The binder covers a largely hydrophobic patch of helices and loops, rich in methionine and phenylalanine, on an RHS repeat-associated core domain-containing protein from Bacteroidota. All structures and binding effects here are computed, not measured.

Target: MDTETGLYYYGARYYDPKVSIFVNVDPLAEKYPHTSPYTYVNNNPIMLVDPDGRDIIGVTRKDAQNFQQDIYRVLKDKKFEGVRALISIKGSKFNKIDVSALTKALENISVNTDEKAYIDMVANTINSKEIHKVEYLSGDFTSAEGATAFRDHMNKAQEGIGDMLLTPDGNFSSTFIDSQGGGLNVPTKDGSHSFISAIHKDDDRAITSGHELFGHGIPSAKKMNDKTNNSNAIRTDNLIRRLLGKPERDGSDHAGYNQGHITEPNELPMTK

Starting 66-residue minibinder: QYGMIDMSDPPKLKRVMKEILAELERVRDTMSIEDARAYVRRVFAENGIPDNPPVQEMLVLRVYAR

The two are predicted to dock like this:
């Protein structure tokens, strides 16, 4: 039954497989009527024209849909119906967030500090100039794009190392991702690339994908040092855990950082 | 969880990985995959590279999965 953790009920926050039904509750996600960048509405800084898809982007459309569902799961409370409607996909990319519409959707509901931080993090990342790619692994290997991102990152430290960690055919094994706690983020030139293992479902998947894309991805795109990056990942993990009614982590088991240098794991993460 | 690859000495890591791959290529038709795993783990230990079974497996499969 833990594979369907959404069946557990912690007061009003508990929702079962109806989280996957949220896809049906938001049938307009792909037809979201928010303002296009071409509108004549005067300067909305968050409505910037983005000619080259600086965004959260699924490697496939299904990957974008999965990430959308993870966000919807975190924001599953009925009061966020209007917010969820603003978080929509076209192709494999998220539509830009209309900040005026988001402000209005929030005016008439009670939003605590954690909820505001998470919503801001989502909106700012979608609207940022960074490119955050995400894939959900379903087979023995990542996408070719993911393999290239991993290889290029590793080769920056020493030419050839990344190449030796791929198969002869240039594939990157999903087993490695499983060994990293079921998720990995690597920095890329203009943002980051996140890998989410199939071992995670429901709440765990929403925690993991947020940990990788927001927690690691935001500081990765900004080229921040490992200590800051890893601390931000744990803070993001804990933000999402608090929103889902899950126990927080101190980060002592976080790969590559458990020398006791996760700082302030319960503070808010970077939201931009 | 084993963590990312120890990159404290990248040139050493590269030399050790190249040595491992060269030896595995030489013996792939006569050494079992289990013995190859043991060999790679031993070479990591002998060179002071922290144990990392997932990385070691990627090196083995680079040769044995062909």

Mutated residues are always the binder's, and residues numbered above 66 are the target's. Each mutant is built on and compared with the working design, the best so far.

## Position 54

This mutant has glycine in place of Pro54, which rests on target Phe176 and Ser179 from helix 3. It is predicted to bind more tightly and becomes the working design. Glycine hardly reaches either residue, but binder Gln1 gains hydrogen bonds to Gly183 and Glu212. Removing the ring may let the binder settle better.

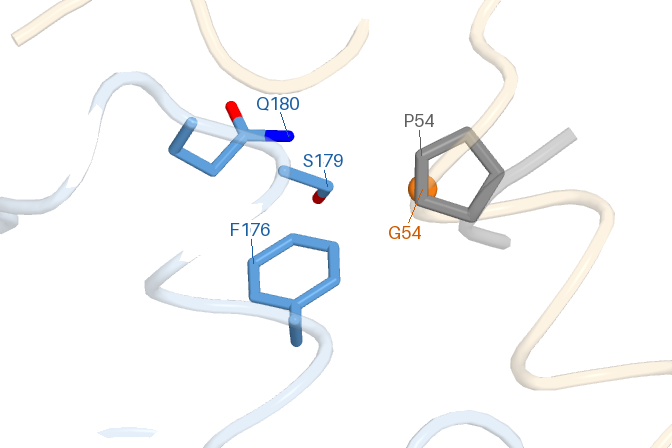
Glycine (orange) in place of Pro54 (gray), near target Phe176, Ser179 and Gln180 (blue). The close-ups each come from a single predicted structure, whose polar contacts are dashed; some don't hold up in repeat predictions, and the text doesn't count them.

## Positions 55, 58 and 59

Alanine goes in place of Val55, arginine in place of Met58 and lysine in place of Leu59. Val55 touches Leu165 and Phe176, Met58 touches Ser173, Thr175 and Phe176, and Leu59 grazes Met164. Predicted binding is far weaker. No reliable pose emerges, perhaps because two charges now face a greasy surface.

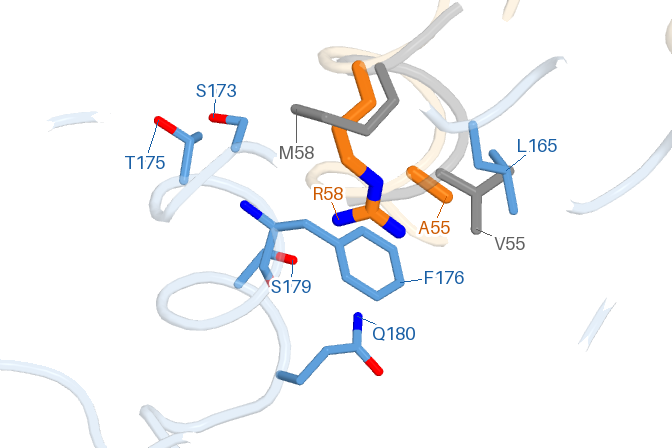
Arg58 and Ala55 laid onto the earlier pose, near target Leu165 and Phe176.

## Positions 2 and 58

Next come alanine in place of Tyr2, which contacts Gln180 and Asp253, and threonine in place of Met58, beside Phe176. Predicted binding is about the same, so neither is kept. Ala2 makes little contact, while Thr58 meets Leu165 and binder Asn52 hydrogen-bonds to Gln180, possibly compensating.

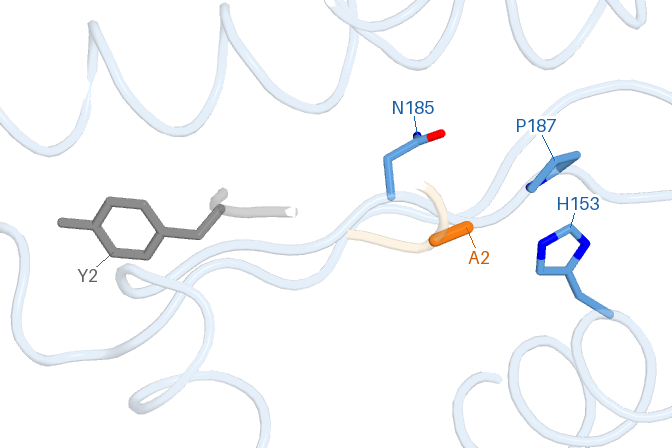
Alanine in place of Tyr2 near target His153 and Asn185, with the old binder laid onto the new pose.

## Positions 11 and 58

Serine goes in place of Pro11, which skims Gln158, and glutamine in place of Met58, against Ser173, Thr175 and Phe176. By the model, binding is far less likely. The pose shifts, and Gln58 hydrogen-bonds to the Leu165 and Ser173 backbones. Those bonds may not repay burying an amide, though losing proline could also matter.

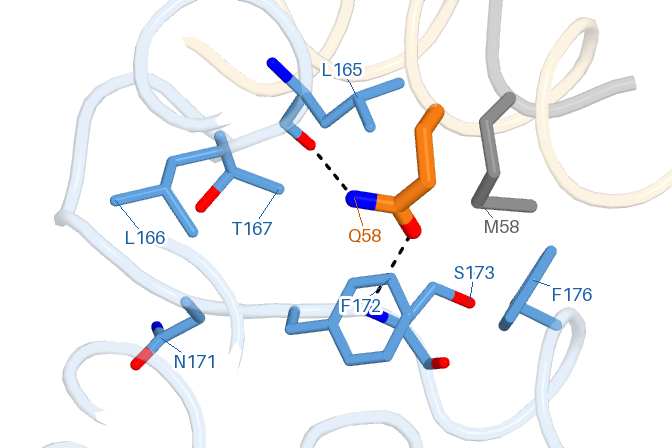
Glutamine in place of Met58, near target Leu165, Phe172 and Ser173.

## Positions 6 and 18

Leucine goes in place of Asp6, which touches Tyr257 and hydrogen-bonds to Asn258, and phenylalanine in place of Lys18, which lies on Met164. The mutant is predicted to bind far more weakly. The binder moves, Leu6 finds no steady partner and Phe18 only brushes Met164, so the added hydrophobicity seems wasted.

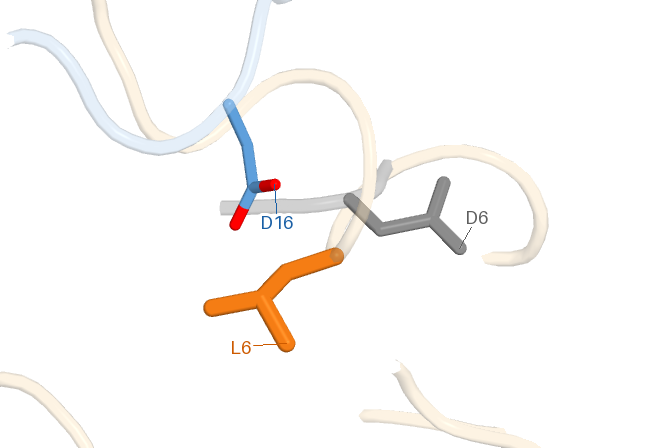
Leucine in place of Asp6 near target Asp16, with the old binder laid onto the new pose.

## Position 8

Threonine goes in place of Ser8, a loop residue without lasting target contact. Predicted binding is essentially unchanged, and serine stays. Threonine also lacks a partner, which probably explains the tolerance.

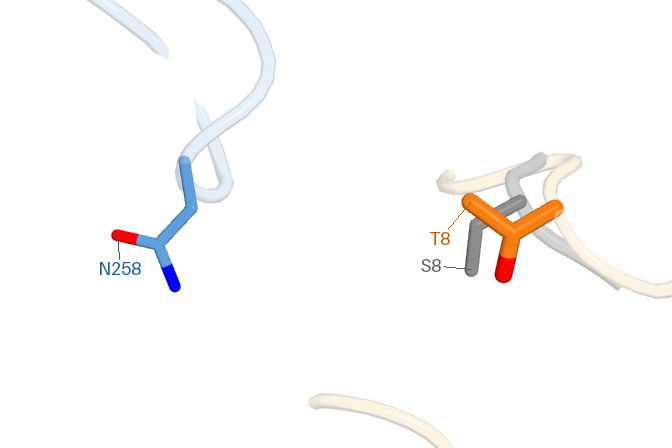
Threonine in place of Ser8, near target Asn258.

## Positions 4, 8 and 17

This mutant has arginine in place of Met4, glutamine in place of the unengaged Ser8 and glutamate in place of Met17. Met4 touches Met154 and Leu184, while Met17, in helix 1, nestles against Ile161, Met164 and Leu165. The model finds binding far less likely. It cannot place the binder confidently, plausibly because two hydrophobic contact residues become charged.

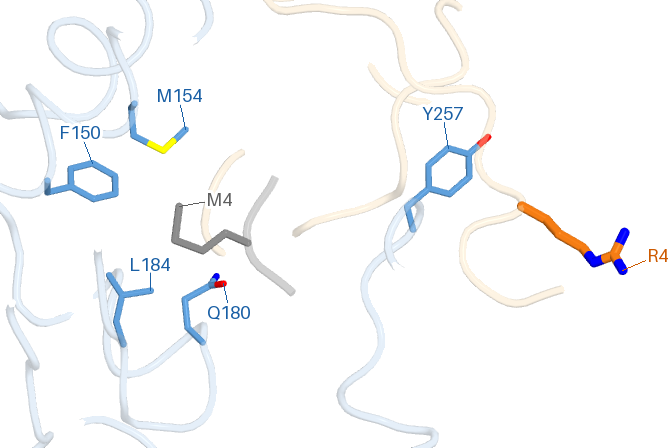
Arginine in place of Met4, laid onto the earlier pose near target Met154 and Leu184.

## Position 17

Alanine goes in place of Met17, the contact for Ile161, Met164 and Leu165. Binding is predicted to be far weaker. Ala17 scarcely reaches Met164 and the pose changes. This lone mutation suggests that the long side chain anchors helix 1.

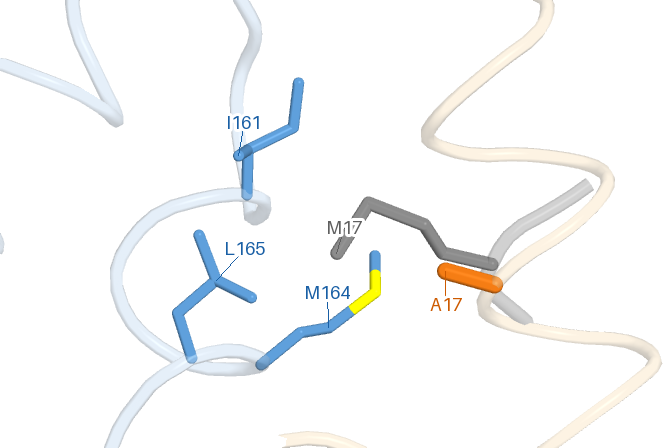
Alanine in place of Met17, facing target Ile161, Met164 and Leu165.

## Positions 6, 21 and 59

Glutamate goes in place of Asp6, arginine in place of Leu21 and alanine in place of Leu59. Asp6 contacts Tyr257 and Asn258, Leu21 leans on Met164, and Leu59 grazes it. Binding is far less likely, by the model. With no dependable pose the cause is unclear, although charge beside Met164 is a suspect.

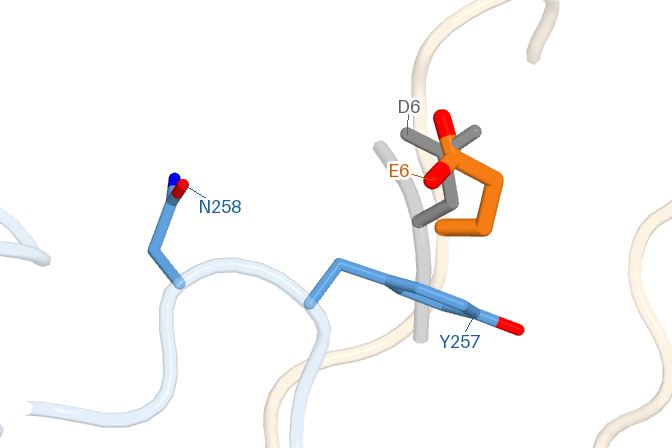
Glutamate in place of Asp6, near target Tyr257 and Asn258.

## Positions 5, 11 and 50

The mutations are valine in place of Ile5 (on Met154), tyrosine in place of Pro11 (skimming Gln158) and tryptophan in place of Pro50 (on Tyr257). The mutant is predicted to bind far more weakly. The pose shifts, yet each position keeps its partner, so the contacts do not explain the loss.

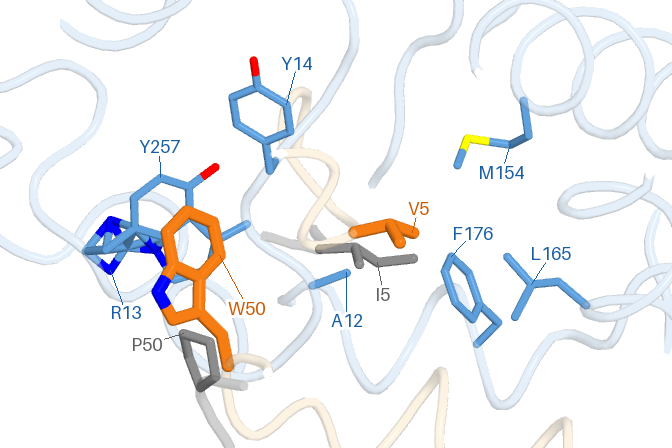
The new Val5 and Trp50, with target Met154 and Tyr257.

## Positions 40, 50 and 58

Alanine goes in place of both Val40, off the interface in helix 2, and Pro50, on Tyr257. Leucine goes in place of Met58, on Ser173, Thr175 and Phe176. Predicted binding is tighter, and all three join the working design. In a shifted pose, Leu58 touches Leu165 and Phe176, Ala50 leaves Tyr257, and binder Tyr2 reaches His153 and Met154. Leucine plausibly suits this hydrophobic spot, but its share is not isolated.

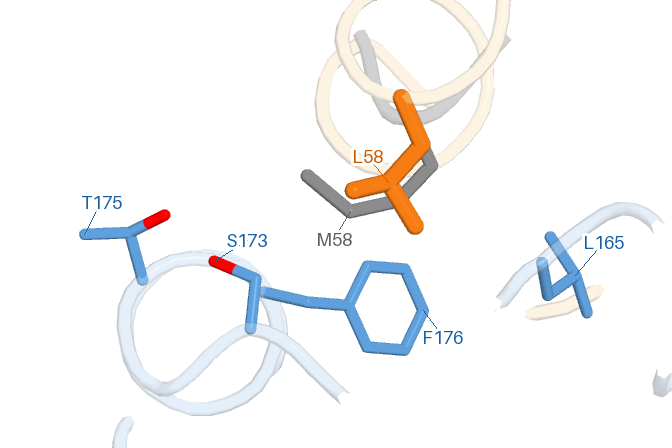
Leucine in place of Met58, near target Leu165 and Phe176.

## Positions 5, 17 and 55

Leucine goes in place of both Ile5 (on Met154 and Phe176) and Val55 (on Leu165 and Phe176), with alanine in place of Met17 (on Ile161, Met164 and Leu165). This mutant is predicted to bind more weakly. Leu5 adds Phe150, Leu55 loses Phe176 and Ala17 loses almost everything. The extra contact apparently cannot offset the losses.

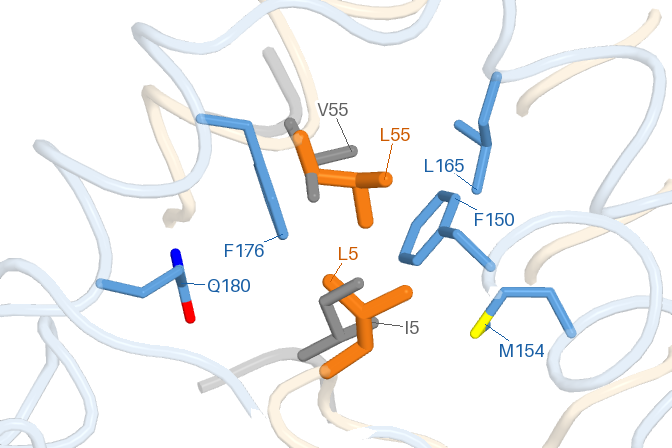
The new Leu5 and Leu55, near target Phe150, Leu165 and Phe176.

## Positions 4, 17 and 54

Leucine goes in place of Met4, now on Gln180 and Tyr257, isoleucine in place of Met17, with its three hydrophobic partners, and proline in place of Gly54, which brushes Phe176. The model makes binding far less likely. Pro54 regains its old contacts, but Leu4 only grazes Gln180 and Ile17 keeps just Met164. Isoleucine may lack methionine's reach.

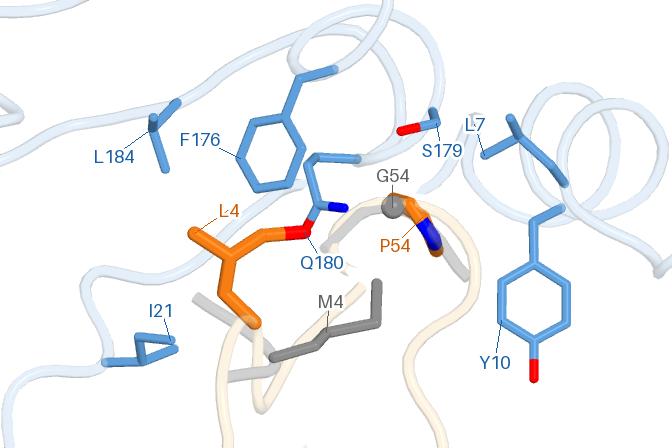
The new Leu4 and Pro54 near target Phe176, Ser179 and Gln180, with the old binder laid onto the new pose.

## Position 19

Glutamine goes in place of Glu19, which has no stable target partner. Predicted binding holds about level, and glutamate stays. Gln19 is equally unengaged, so this charge probably matters little.

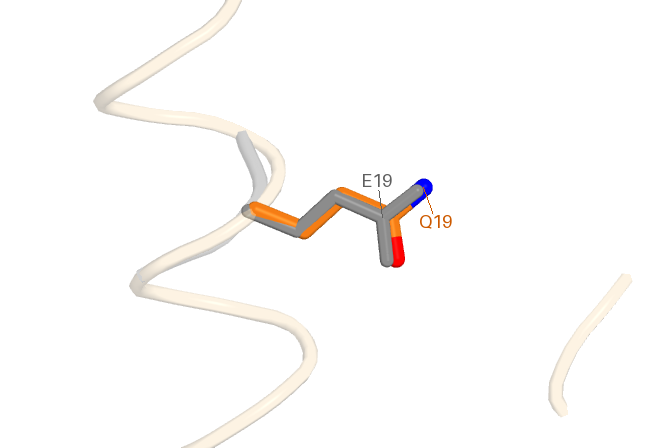
Glutamine in place of Glu19, with the old binder laid onto the new pose and no target residue nearby.

## Positions 14, 17 and 62

This mutant carries glutamine in place of Lys14, isoleucine in place of Met17 and methionine in place of Arg62. Lys14 contacts Gln158, Glu159 and Ile161, Met17 has its usual partners, and Arg62 touches Pro168 and hydrogen-bonds to the Leu166 backbone. Predicted binding is far weaker. Gln14 stays well connected, so the likelier causes are Ile17 touching only Met164 and Met62 losing the hydrogen bond.

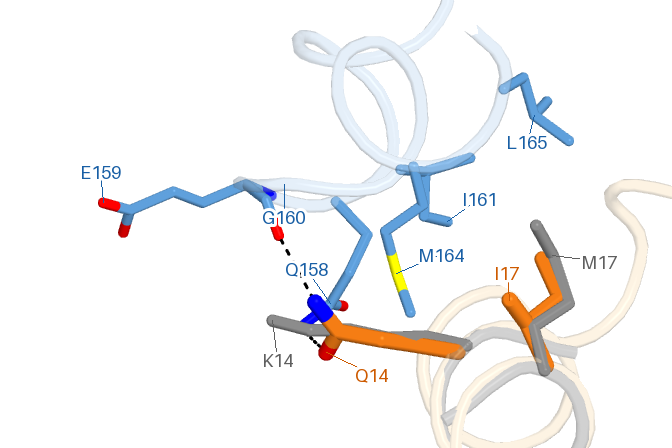
The new Gln14 and Ile17, near target Gln158, Ile161 and Met164.

## Positions 1 and 4

Serine goes in place of Gln1, which contacts His153, Asn185 and His216, and tryptophan in place of Met4, on Gln180 and Tyr257. The mutant is predicted to bind more tightly, and both mutations are kept. Trp4 lies against Phe150, Met154 and Phe176, Ser1 hydrogen-bonds to Asp226, and binder Tyr2 gains hydrogen bonds. Burial of the large ring and the polar network may both help.

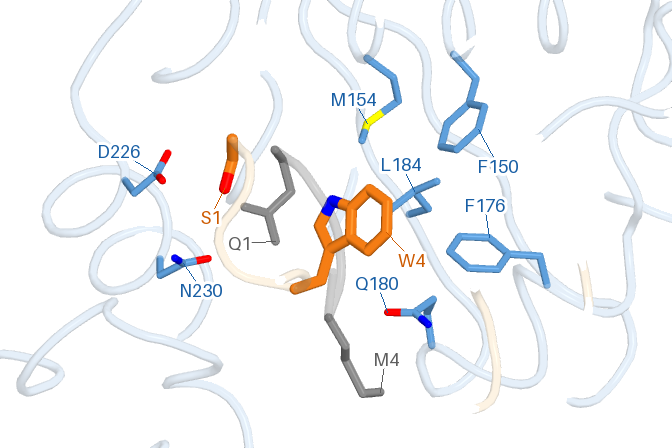
The new Ser1 and Trp4, near target Phe150, Met154, Phe176 and Asp226.

## Positions 2 and 54

Glutamine goes in place of Tyr2, which lies on Met154 and hydrogen-bonds to the His153 and Ala157 backbones, and proline in place of Gly54, which skims Phe176 and Ser179. By the model, this mutant is far less likely to bind. Pro54 touches both, but Gln2 makes little contact and binder Ser1 and Gly3 lose hydrogen bonds. Tyrosine may now hold the N-terminus in position, though proline could share the blame.

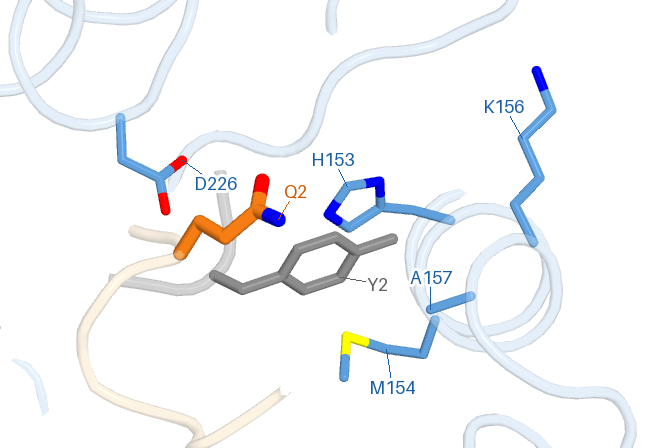
Glutamine in place of Tyr2, near target His153, Met154 and Ala157.

## Positions 6 and 10

Proline goes in place of Asp6, now hydrogen-bonded to Tyr257, and threonine in place of Pro10, on Gln158. Binding is predicted to be far weaker. Thr10 hydrogen-bonds to Gln158, but Pro6 has no steady contact, the pose shifts and binder Ser1 and Tyr2 lose hydrogen bonds. Proline may distort the loop.

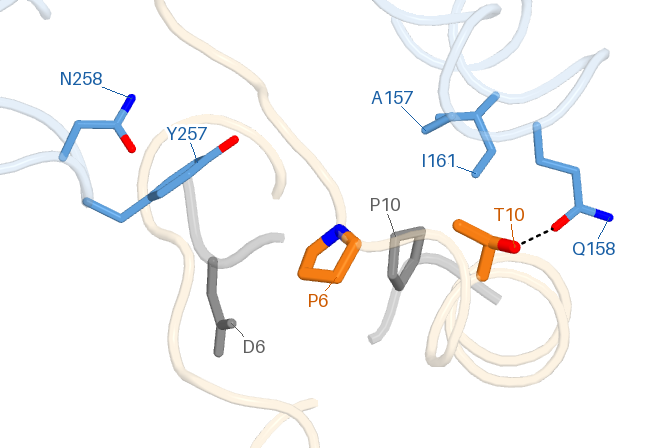
The new Thr10 and Pro6, near target Gln158 and Tyr257.

## What the predictions favor

The best design carries Ser1, Trp4, Ala40, Ala50, Gly54 and Leu58. It is predicted to bind far more tightly than the start, with a confidently modelled interface.

Its sequence: SYGWIDMSDPPKLKRVMKEILAELERVRDTMSIEDARAYARRVFAENGIADNPGVQELLVLRVYAR

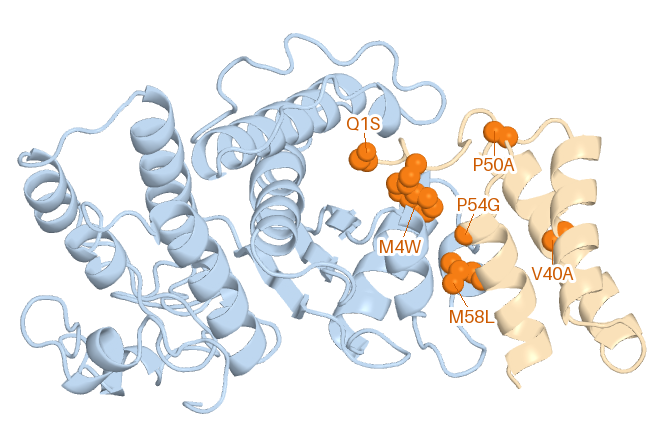
The final complex, with the target pale blue, the binder pale orange and changed side chains as orange spheres.

The predictions favor hydrophobic side chains that reach the target's hydrophobic patch. Binder Met17, against Ile161, Met164 and Leu165, has the clearest support. Trp4 against Phe150, Met154 and Phe176, and Leu58 against Leu165 and Phe176, are supported only in combinations. Glycine is preferred to proline at position 54.

Around that core, the favored design keeps hydrogen-bonding residues: Ser1, the aromatic Tyr2, Asp6 and Arg62. Positions 8 and 19 tolerate conservative changes. The predictions argue against shortening Met17 and, less directly, against replacing Asp6, putting glutamine at 58 or adding charge at positions 4, 17, 21, 58 and 59.